The starting design was a 93-residue minibinder directed against the toxin-antitoxin biofilm protein TabA from Verrucomicrobiota.

Target sequence: MIHGKLNTPESHAFLLDNPAWKLAFDWLHTVTPATPLGITQLQGEDIYVNVMTYQTLPAEQCRYETHRKYVDLQYTITGAEMIDWLDRSELLPDGGFDEAKDLQFYQPVPTLSRVHMLPGCFAIFYPTDAHRPKVSDTRHGEVFKLVVKMNLKLVS

Starting design: GEDEFIAVYRPSNPEEEDPYVSIGFYLKRGDKEVAVMMKVKDKDEIEDYEIVRILADDKEKVLEAFEEAVEESGDDLEELKERVREAFEELLK

Co-folded model of the target and the binder:
């Protein structure tokens, strides 16, 4: 798991020798509070973006998840959320893997580690990084954000 | 620095069950900013819109100004962009 800021080059400069990461981070620099909602392909199905907004919730109403095919590059445009993190080995699955959504949920545990996703913050979650998004930071009611989905074959 | 006004639209994926056009407006002036995100079924049917996000210190004031801009512009997107810019510039005075 990597947590950084778009305007702090040291937080991600070591990734940028990979053309896939460079494409994603270069695109992030074009993002504003006017960025349209929905899915945009940056490189076919190998790299795509989902721009979204939602209300944040108490942690007990949110779920830990992992993905198998894609790595998440999550980025906050406005508002904020907490994204809770655990290594997936610390969690028990909750139901089966959803192949169509590339999604595994996990049984709840008390909060241990969190990243505060303020505007301009990013977080990278690999398949071993279980993450629980949508969590309220008690100061913001909503978040406007995106997730860049990076095919694992390009960034591993 | 100078004011930065942005108006951007994008149609959703045409294979989505309920396709839409998303239109975002943003003005930044120093430490102040305002944004409105709307959805419409078609770029030519702007008056049949839904506001899905407002970024503002005074959301009611922004909503009123934005709704007036849409009413005055009708389905003309370029006129809407100009009226929203003027409204946002006034709001951030």
């Amino acid at each position: 798991m990597i947590h950084g800021k778009l305007n702090t080059p040291e937080s991600h400069a070591f990734l940028l020798d990979n053309p896939a990461w460079k494409l994603a981070f270069d695109w992030l620099h074009t993002v504003t509070p006017a960025t349209p909602l929905g899915i945009t392909q940056l490189q076919g199905e190998d790299i795509y973006v989902n721009v979204m907004t939602y209300q944040t919730l108490p942690a007990e109403q949110c779920r830990y998840e992992t993905h198998r095919k894609y790595v998440d590059l999550q980025y906050t445009i406005t508002g904020a959320e907490m994204i809770d993190w655990l290594d997936r080995s610390e969690l028990l699955p909750d139901g089966g893997f959803d192949e169509a959504k590339d999604l595994q949920f996990y049984q709840p545990v008390p909060t241990l580690s969190r990243v505060h996703m303020l505007p301009g913050c990013f977080a990278i979650f690999y398949p071993t990084d279980a993450h629980r998004p949508k969590v309220s930071d008690t100061r913001h009611g909503e978040v406007f954000k995106l997730v860049v989905k990076m095919n694992l074959k390009l960034v591993s | 620095g100078e004011d930065e006004f942005i108006a951007v639209y994008r149609p959703s994926n045409p294979e989505e069950e309920d396709p839409y056009v998303s239109i975002g407006f943003y003005l930044k002036r120093g430490d102040k900013e305002v944004a409105v995100m709307m959805k419409v079924k078609d770029k030519d049917e702007i008056e049949d819109y839904e506001i899905v996000r407002i970024l503002a210190d005074d959301k009611e004031k922004v909503l009123e100004a934005f709704e007036e801009a849409v009413e005055e512009s009708g389905d003309d997107l370029e006129e809407l962009k100009e009226r929203v810019r003027e409204a946002f510039e006034e709001l951030l005075k």

Four binder strands lay across the target loop running from T32 to G38. Binder I6 and Y26 covered its first half, around A34, while V8, R10, S22 and M37 gathered around target P36. Binder R10 hydrogen-bonded to target T40, S22 to the backbone of target L37, and R53 to target T78 and the backbone of P33. Binder M37 and R53 also rested on target F144, and L55 on target P33 and T78.

All structures and outcomes described here were computed, and none has been tested experimentally. Each variant was made from the running best, initially the starting design, and compared with it. Mutations always refer to the binder.

The model predicted that S22E+K39Q+R53L greatly weakened the interface, and it found no reliable pose. Binder S22 and R53 had both bonded to the target loop's backbone, whereas K39 only grazed target L37. Leucine has no polar side-chain group, and glutamate normally cannot donate a hydrogen bond, so two anchors may have gone at once.

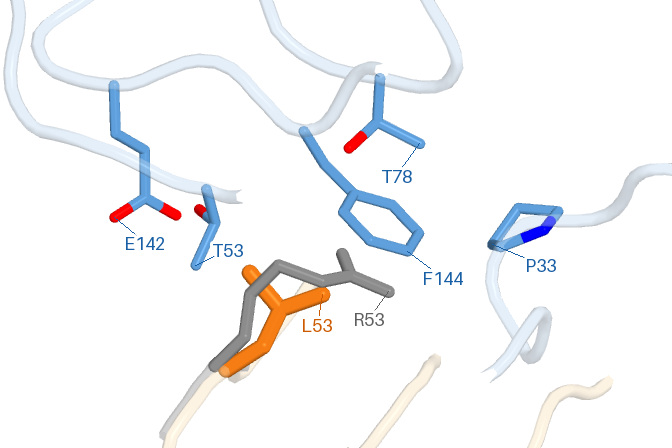
R53L laid onto the earlier pose near target P33, T78 and F144, with the old side chain gray, the new one orange and target residues blue. The close-ups each come from a single predicted structure, whose polar contacts are dashed; only those that persist from model to model count as bonds in the text.

The V8M+S22A+F25L mutant looked like a large step backward in the prediction, with no dependable placement on the target. Alanine removed the hydroxyl of binder S22, the likely partner of the target L37 backbone, and methionine put a longer chain where V8 had met target P36. Binder F25 had scarcely reached the target, making the other two mutations likelier causes.

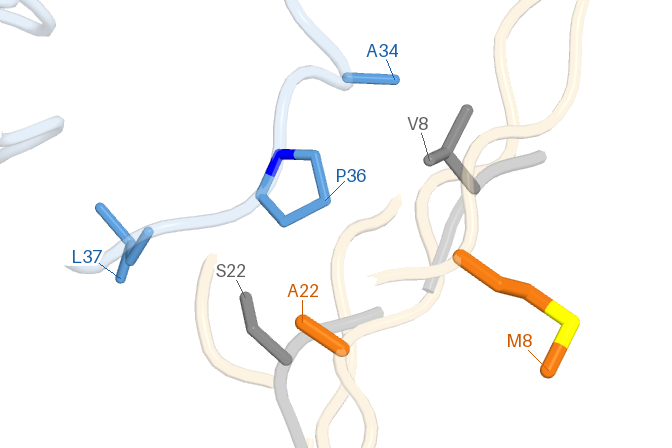
S22A and V8M beside target A34, P36 and L37.

With Y9F+Y26F+K39R, the predicted hold on the target was much looser, and the pose became uncertain. All three mutations were conservative, and only binder Y26, lying against target P33 and A34, had made substantial contact. Its hydroxyl had no identified hydrogen bond to the target, so the contacts did not explain the loss.

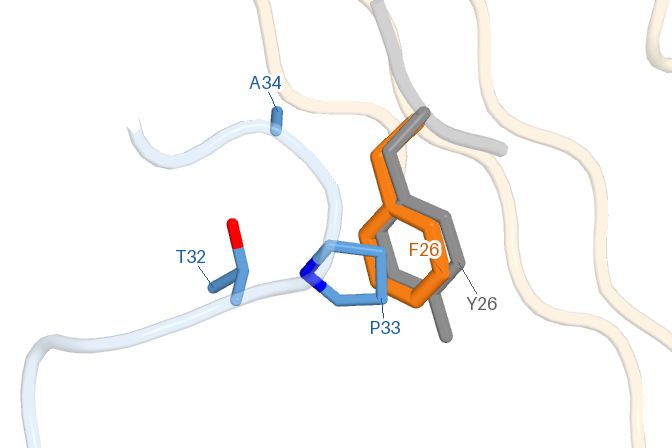
Y26F beside target T32, P33 and A34.

According to the model, G24Y+M37L severely weakened the interface, leaving no convincing pose. Binder M37, on the third strand, had spanned target P36, L37 and F144, which a shorter, branched leucine might do less well. Tyrosine also put a large ring where binder G24 had just brushed target A34, possibly crowding the loop.

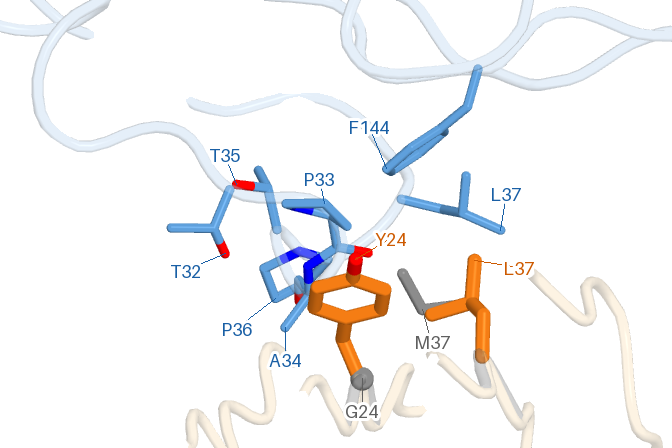
M37L and G24Y laid onto the earlier pose near target A34, P36, L37 and F144.

The V8I+A35S mutant appeared to be a step backward in the prediction. Binder I8 lay against target P36 as valine had, and S35 gained a hydrogen bond to the backbone of target P33. However, binder S22 no longer packed against target P36, suggesting that the new bond did not make up for a poorer fit nearby.

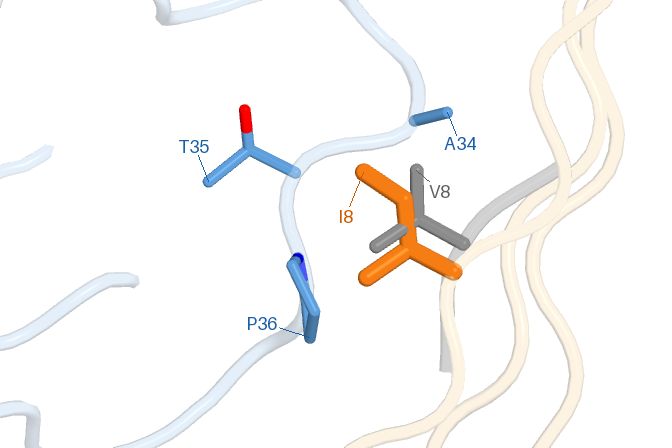
V8I beside target A34, T35 and P36.

For V8D+E15N+R85E, the computed hold was much tighter, and this variant became the running best. Binder D8 still rested on target P36, while N15 in a loop and E85 in the second helix made no steady target contact, like the residues they replaced. Elsewhere, binder N13 reached target I39 and R53 formed a salt bridge with target E142, although M37 lost its contact with target L37. The gain may therefore have come from a small adjustment in how the binder sat, and could not be assigned to one mutation.

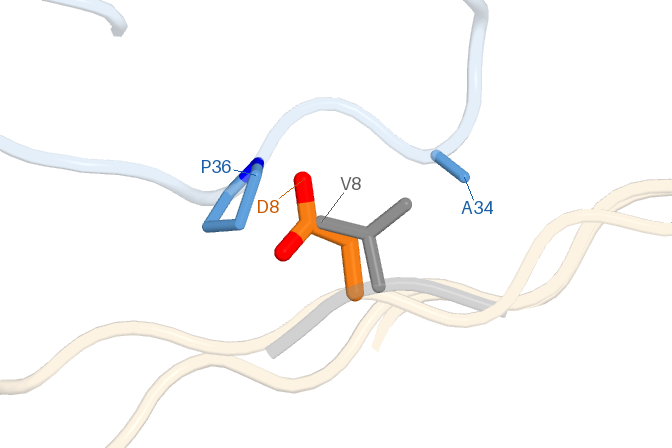
V8D beside target A34 and P36.

The model indicated that A35L+R53Y weakened the interface. Binder L35 gained contact with target P33 and F144, and Y53 kept a hydrogen bond to target T78, but the neutral ring could not keep the salt bridge with target E142. Binder R10 also lost its bond to target T40, N13 left target I39, and Y26 left target A34. Added nonpolar packing apparently did not offset these losses.

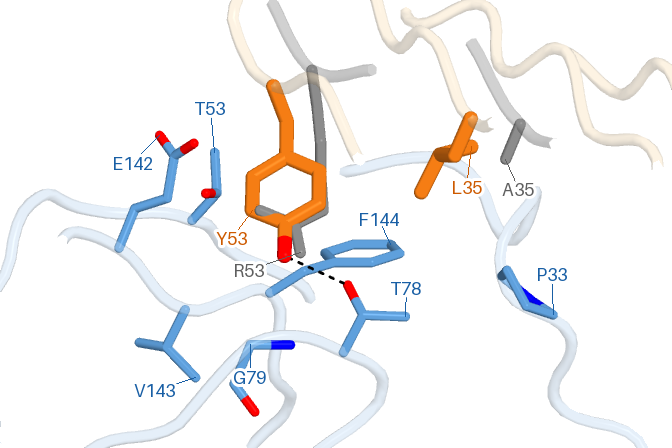
R53Y and A35L near target P33, T78, E142 and F144.

In the prediction, the R10I+Y20F+M37F mutant was a major setback and could not be placed with confidence. Binder R10 had bonded to the backbone of target P36, L37 and G38 and to T40, which an isoleucine side chain cannot do. Phenylalanine also replaced the flexible binder M37 with a rigid ring, while Y20 had been peripheral. Losing the hydrogen bonds was a plausible contributor.

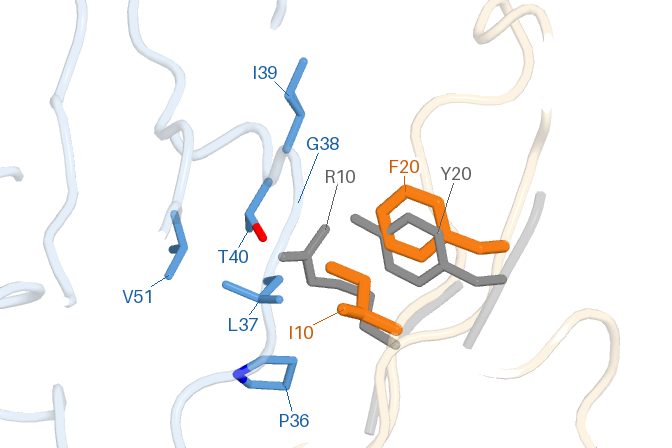
R10I and Y20F near target P36, L37, G38 and T40.

With I6L+Y9L+R10W, all on the first strand, the modelled hold was far looser and no trustworthy pose emerged. Tryptophan has one rigidly placed donor and seemed unlikely to reproduce the network of binder R10. Leucine also altered the shape of binder I6, which had covered target T32 and A34, whereas Y9 had hardly met the target.

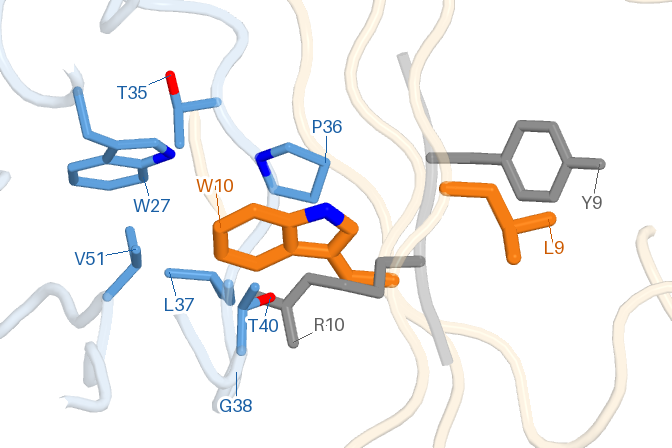
R10W and Y9L near target P36, L37, G38 and T40.

The model predicted that R10Q+P19K strengthened the interface, and both mutations were carried into the running best. Binder Q10 made fewer backbone bonds than arginine but kept those to target L37 and T40, along with packing on P36. Binder K19, like the proline before it, had no steady target contact. Nearby, binder E16 now packed against target I39 and bonded to its backbone, and M37 regained target L37, although R53 lost its salt bridge. The shorter glutamine, the removal of proline, or both may have let the binder loop settle against the target.

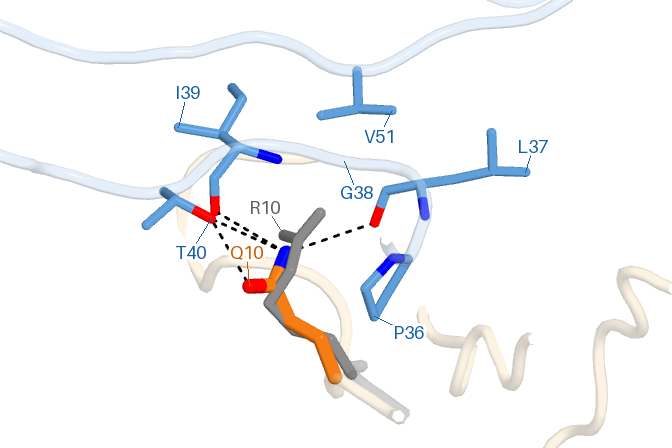
R10Q near target P36, L37, I39 and T40.

The Q10M+S22G mutant looked like a large predicted step backward. Binder M10 touched target P36 and T40 without either of glutamine's hydrogen bonds, and G22 lost the bond to the target L37 backbone and most of serine's packing. Binder E16 also left target I39, and R53 lost its bond to target P33. Similar length at binder position 10 seemed insufficient once these polar groups were gone.

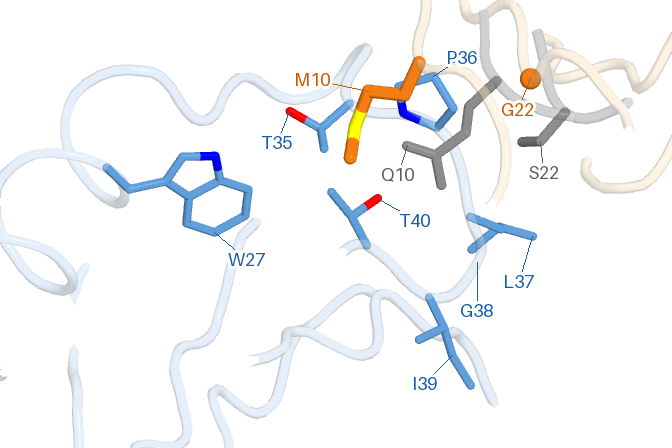
Q10M and S22G near target P36, L37 and T40.

For I6Q+E16I+Y20L, the predicted hold was much looser. Binder Q6 gained a hydrogen bond to target T32 but gave up A34, I16 touched target I39 without bonding to its backbone, and L20 lost tyrosine's faint contacts. Binder Q10 also lost its bond to target L37, and N13 left target I39. The new bond at one edge was probably poor compensation for those lost at the other.

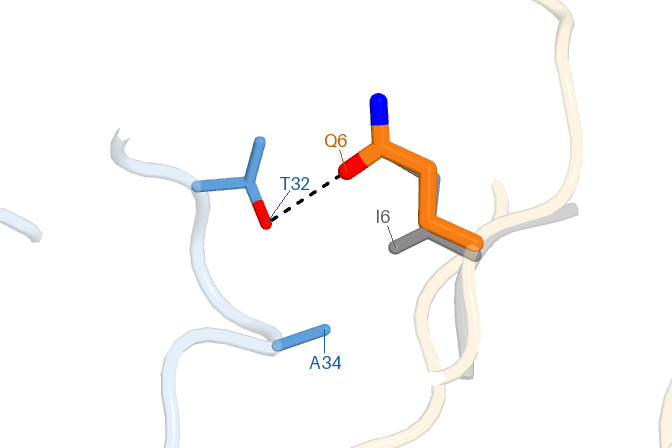
I6Q beside target T32 and A34.

According to the model, Q10E+M37E greatly weakened the interface. Binder E10 kept only its packing on target P36. Glutamate has glutamine's shape but lacks its donor group, which could explain the loss of both hydrogen bonds. Binder E37 bonded to the target L37 backbone but no longer reached F144, and it brought a charge into a nonpolar patch. Binder D8 and E16 also lost contact with target P36 and I39, respectively.

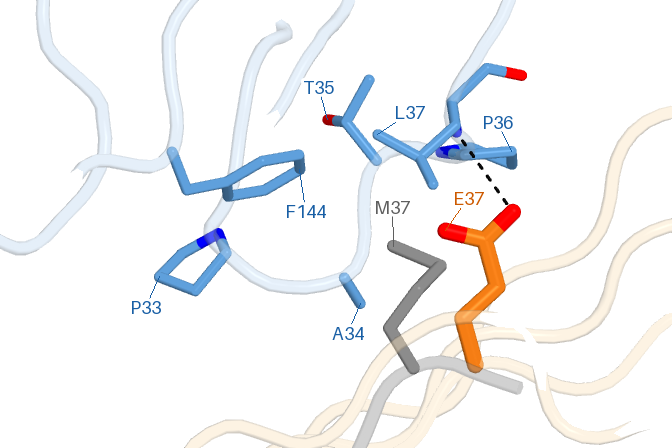
M37E near target P36, L37 and F144.

The F25I+R53N mutant appeared far poorer in the prediction, and its position on the target was unresolved. Binder R53 had bonded to the backbone of target P33 while lying on F144, and asparagine, though polar, was probably too short to do both. Binder F25 had made little contact, but its replacement could have disturbed the binder's own fold.

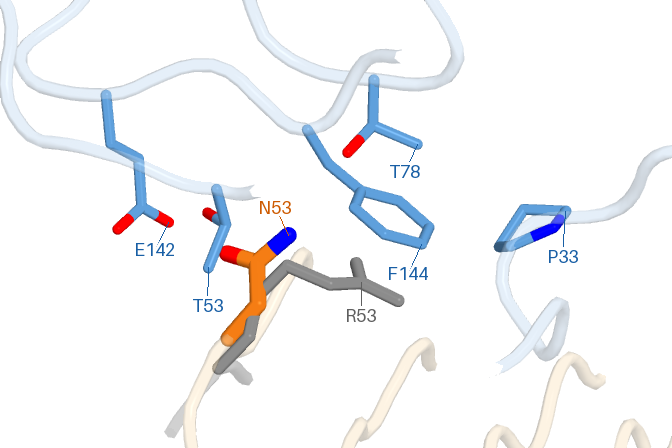
R53N laid onto the earlier pose near target P33, T78 and F144.

With F25W+L55R, the computed hold was far looser, again without a credible pose. Binder F25 only skimmed target A34, and L55 by now only skimmed target P33 and T78, so lost contacts offered little explanation. The larger side chains may have crowded the binder's core or the interface.

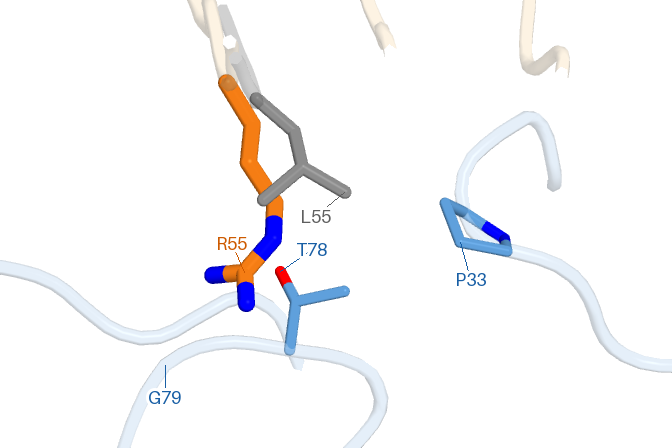
L55R near target P33, T78 and G79.

The model indicated that E16G+I54D sharply weakened the interface. Binder G16 lost both the packing and the backbone bond at target I39, and N13 also left that residue. Binder D54, like isoleucine, only grazed target E142, but it brought a like charge nearby and is poorly suited to a strand. Either mutation could have been responsible.

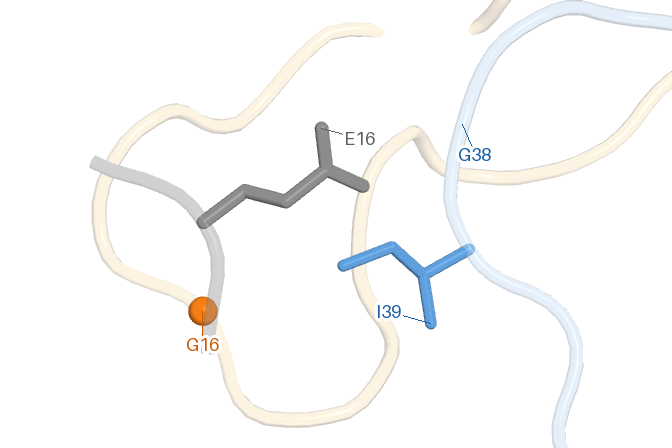
E16G beside target G38 and I39.

The best design overall was therefore the R10Q+P19K variant, which also carried V8D+E15N+R85E. It was predicted to be far better than the starting design, with a confidently modelled interface.

Final design: GEDEFIADYQPSNPNEEDKYVSIGFYLKRGDKEVAVMMKVKDKDEIEDYEIVRILADDKEKVLEAFEEAVEESGDDLEELKERVEEAFEELLK

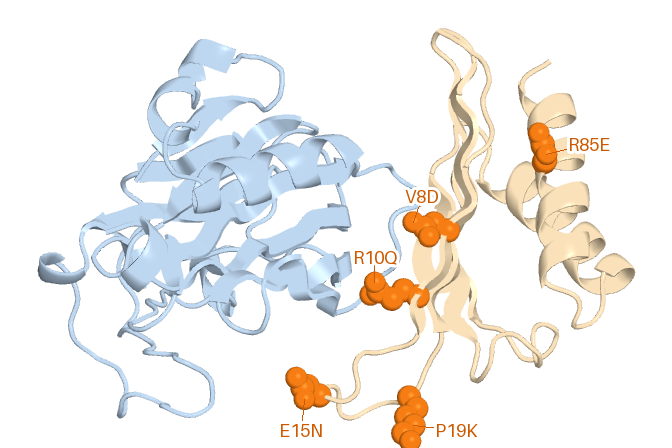
The final complex, with the target pale blue, the binder pale orange and side chains that differ from the start as orange spheres.

Because no mutation was tested alone, the preferences of this target remain inferences. The predictions favored a binder that covered the target loop from T32 to G38 and hydrogen-bonded to its backbone. At binder position 10, they favored a flexible hydrogen-bond donor, glutamine or arginine, reaching target L37 and T40. At position 22, they favored a small serine bonding to the same backbone, and at position 53, a long arginine spanning target P33 and F144. Binder I6, Y26 and M37 supplied the nonpolar cover, with methionine bridging target P36, L37 and F144, while position 8 accommodated aspartate against P36. At the margins, binder E16 and N13 held target I39, K39 lay against target L37, and K59 formed a salt bridge with target E142.

The predictions disfavored variants with nonpolar, aromatic or acidic residues at binder position 10, or with replacements for S22, M37, R53 or the E16 that held target I39. Variants with added bulk at binder positions 24, 25, 35 or 55 also fared worse. A new contact was not enough when established hydrogen bonds to the target were lost elsewhere.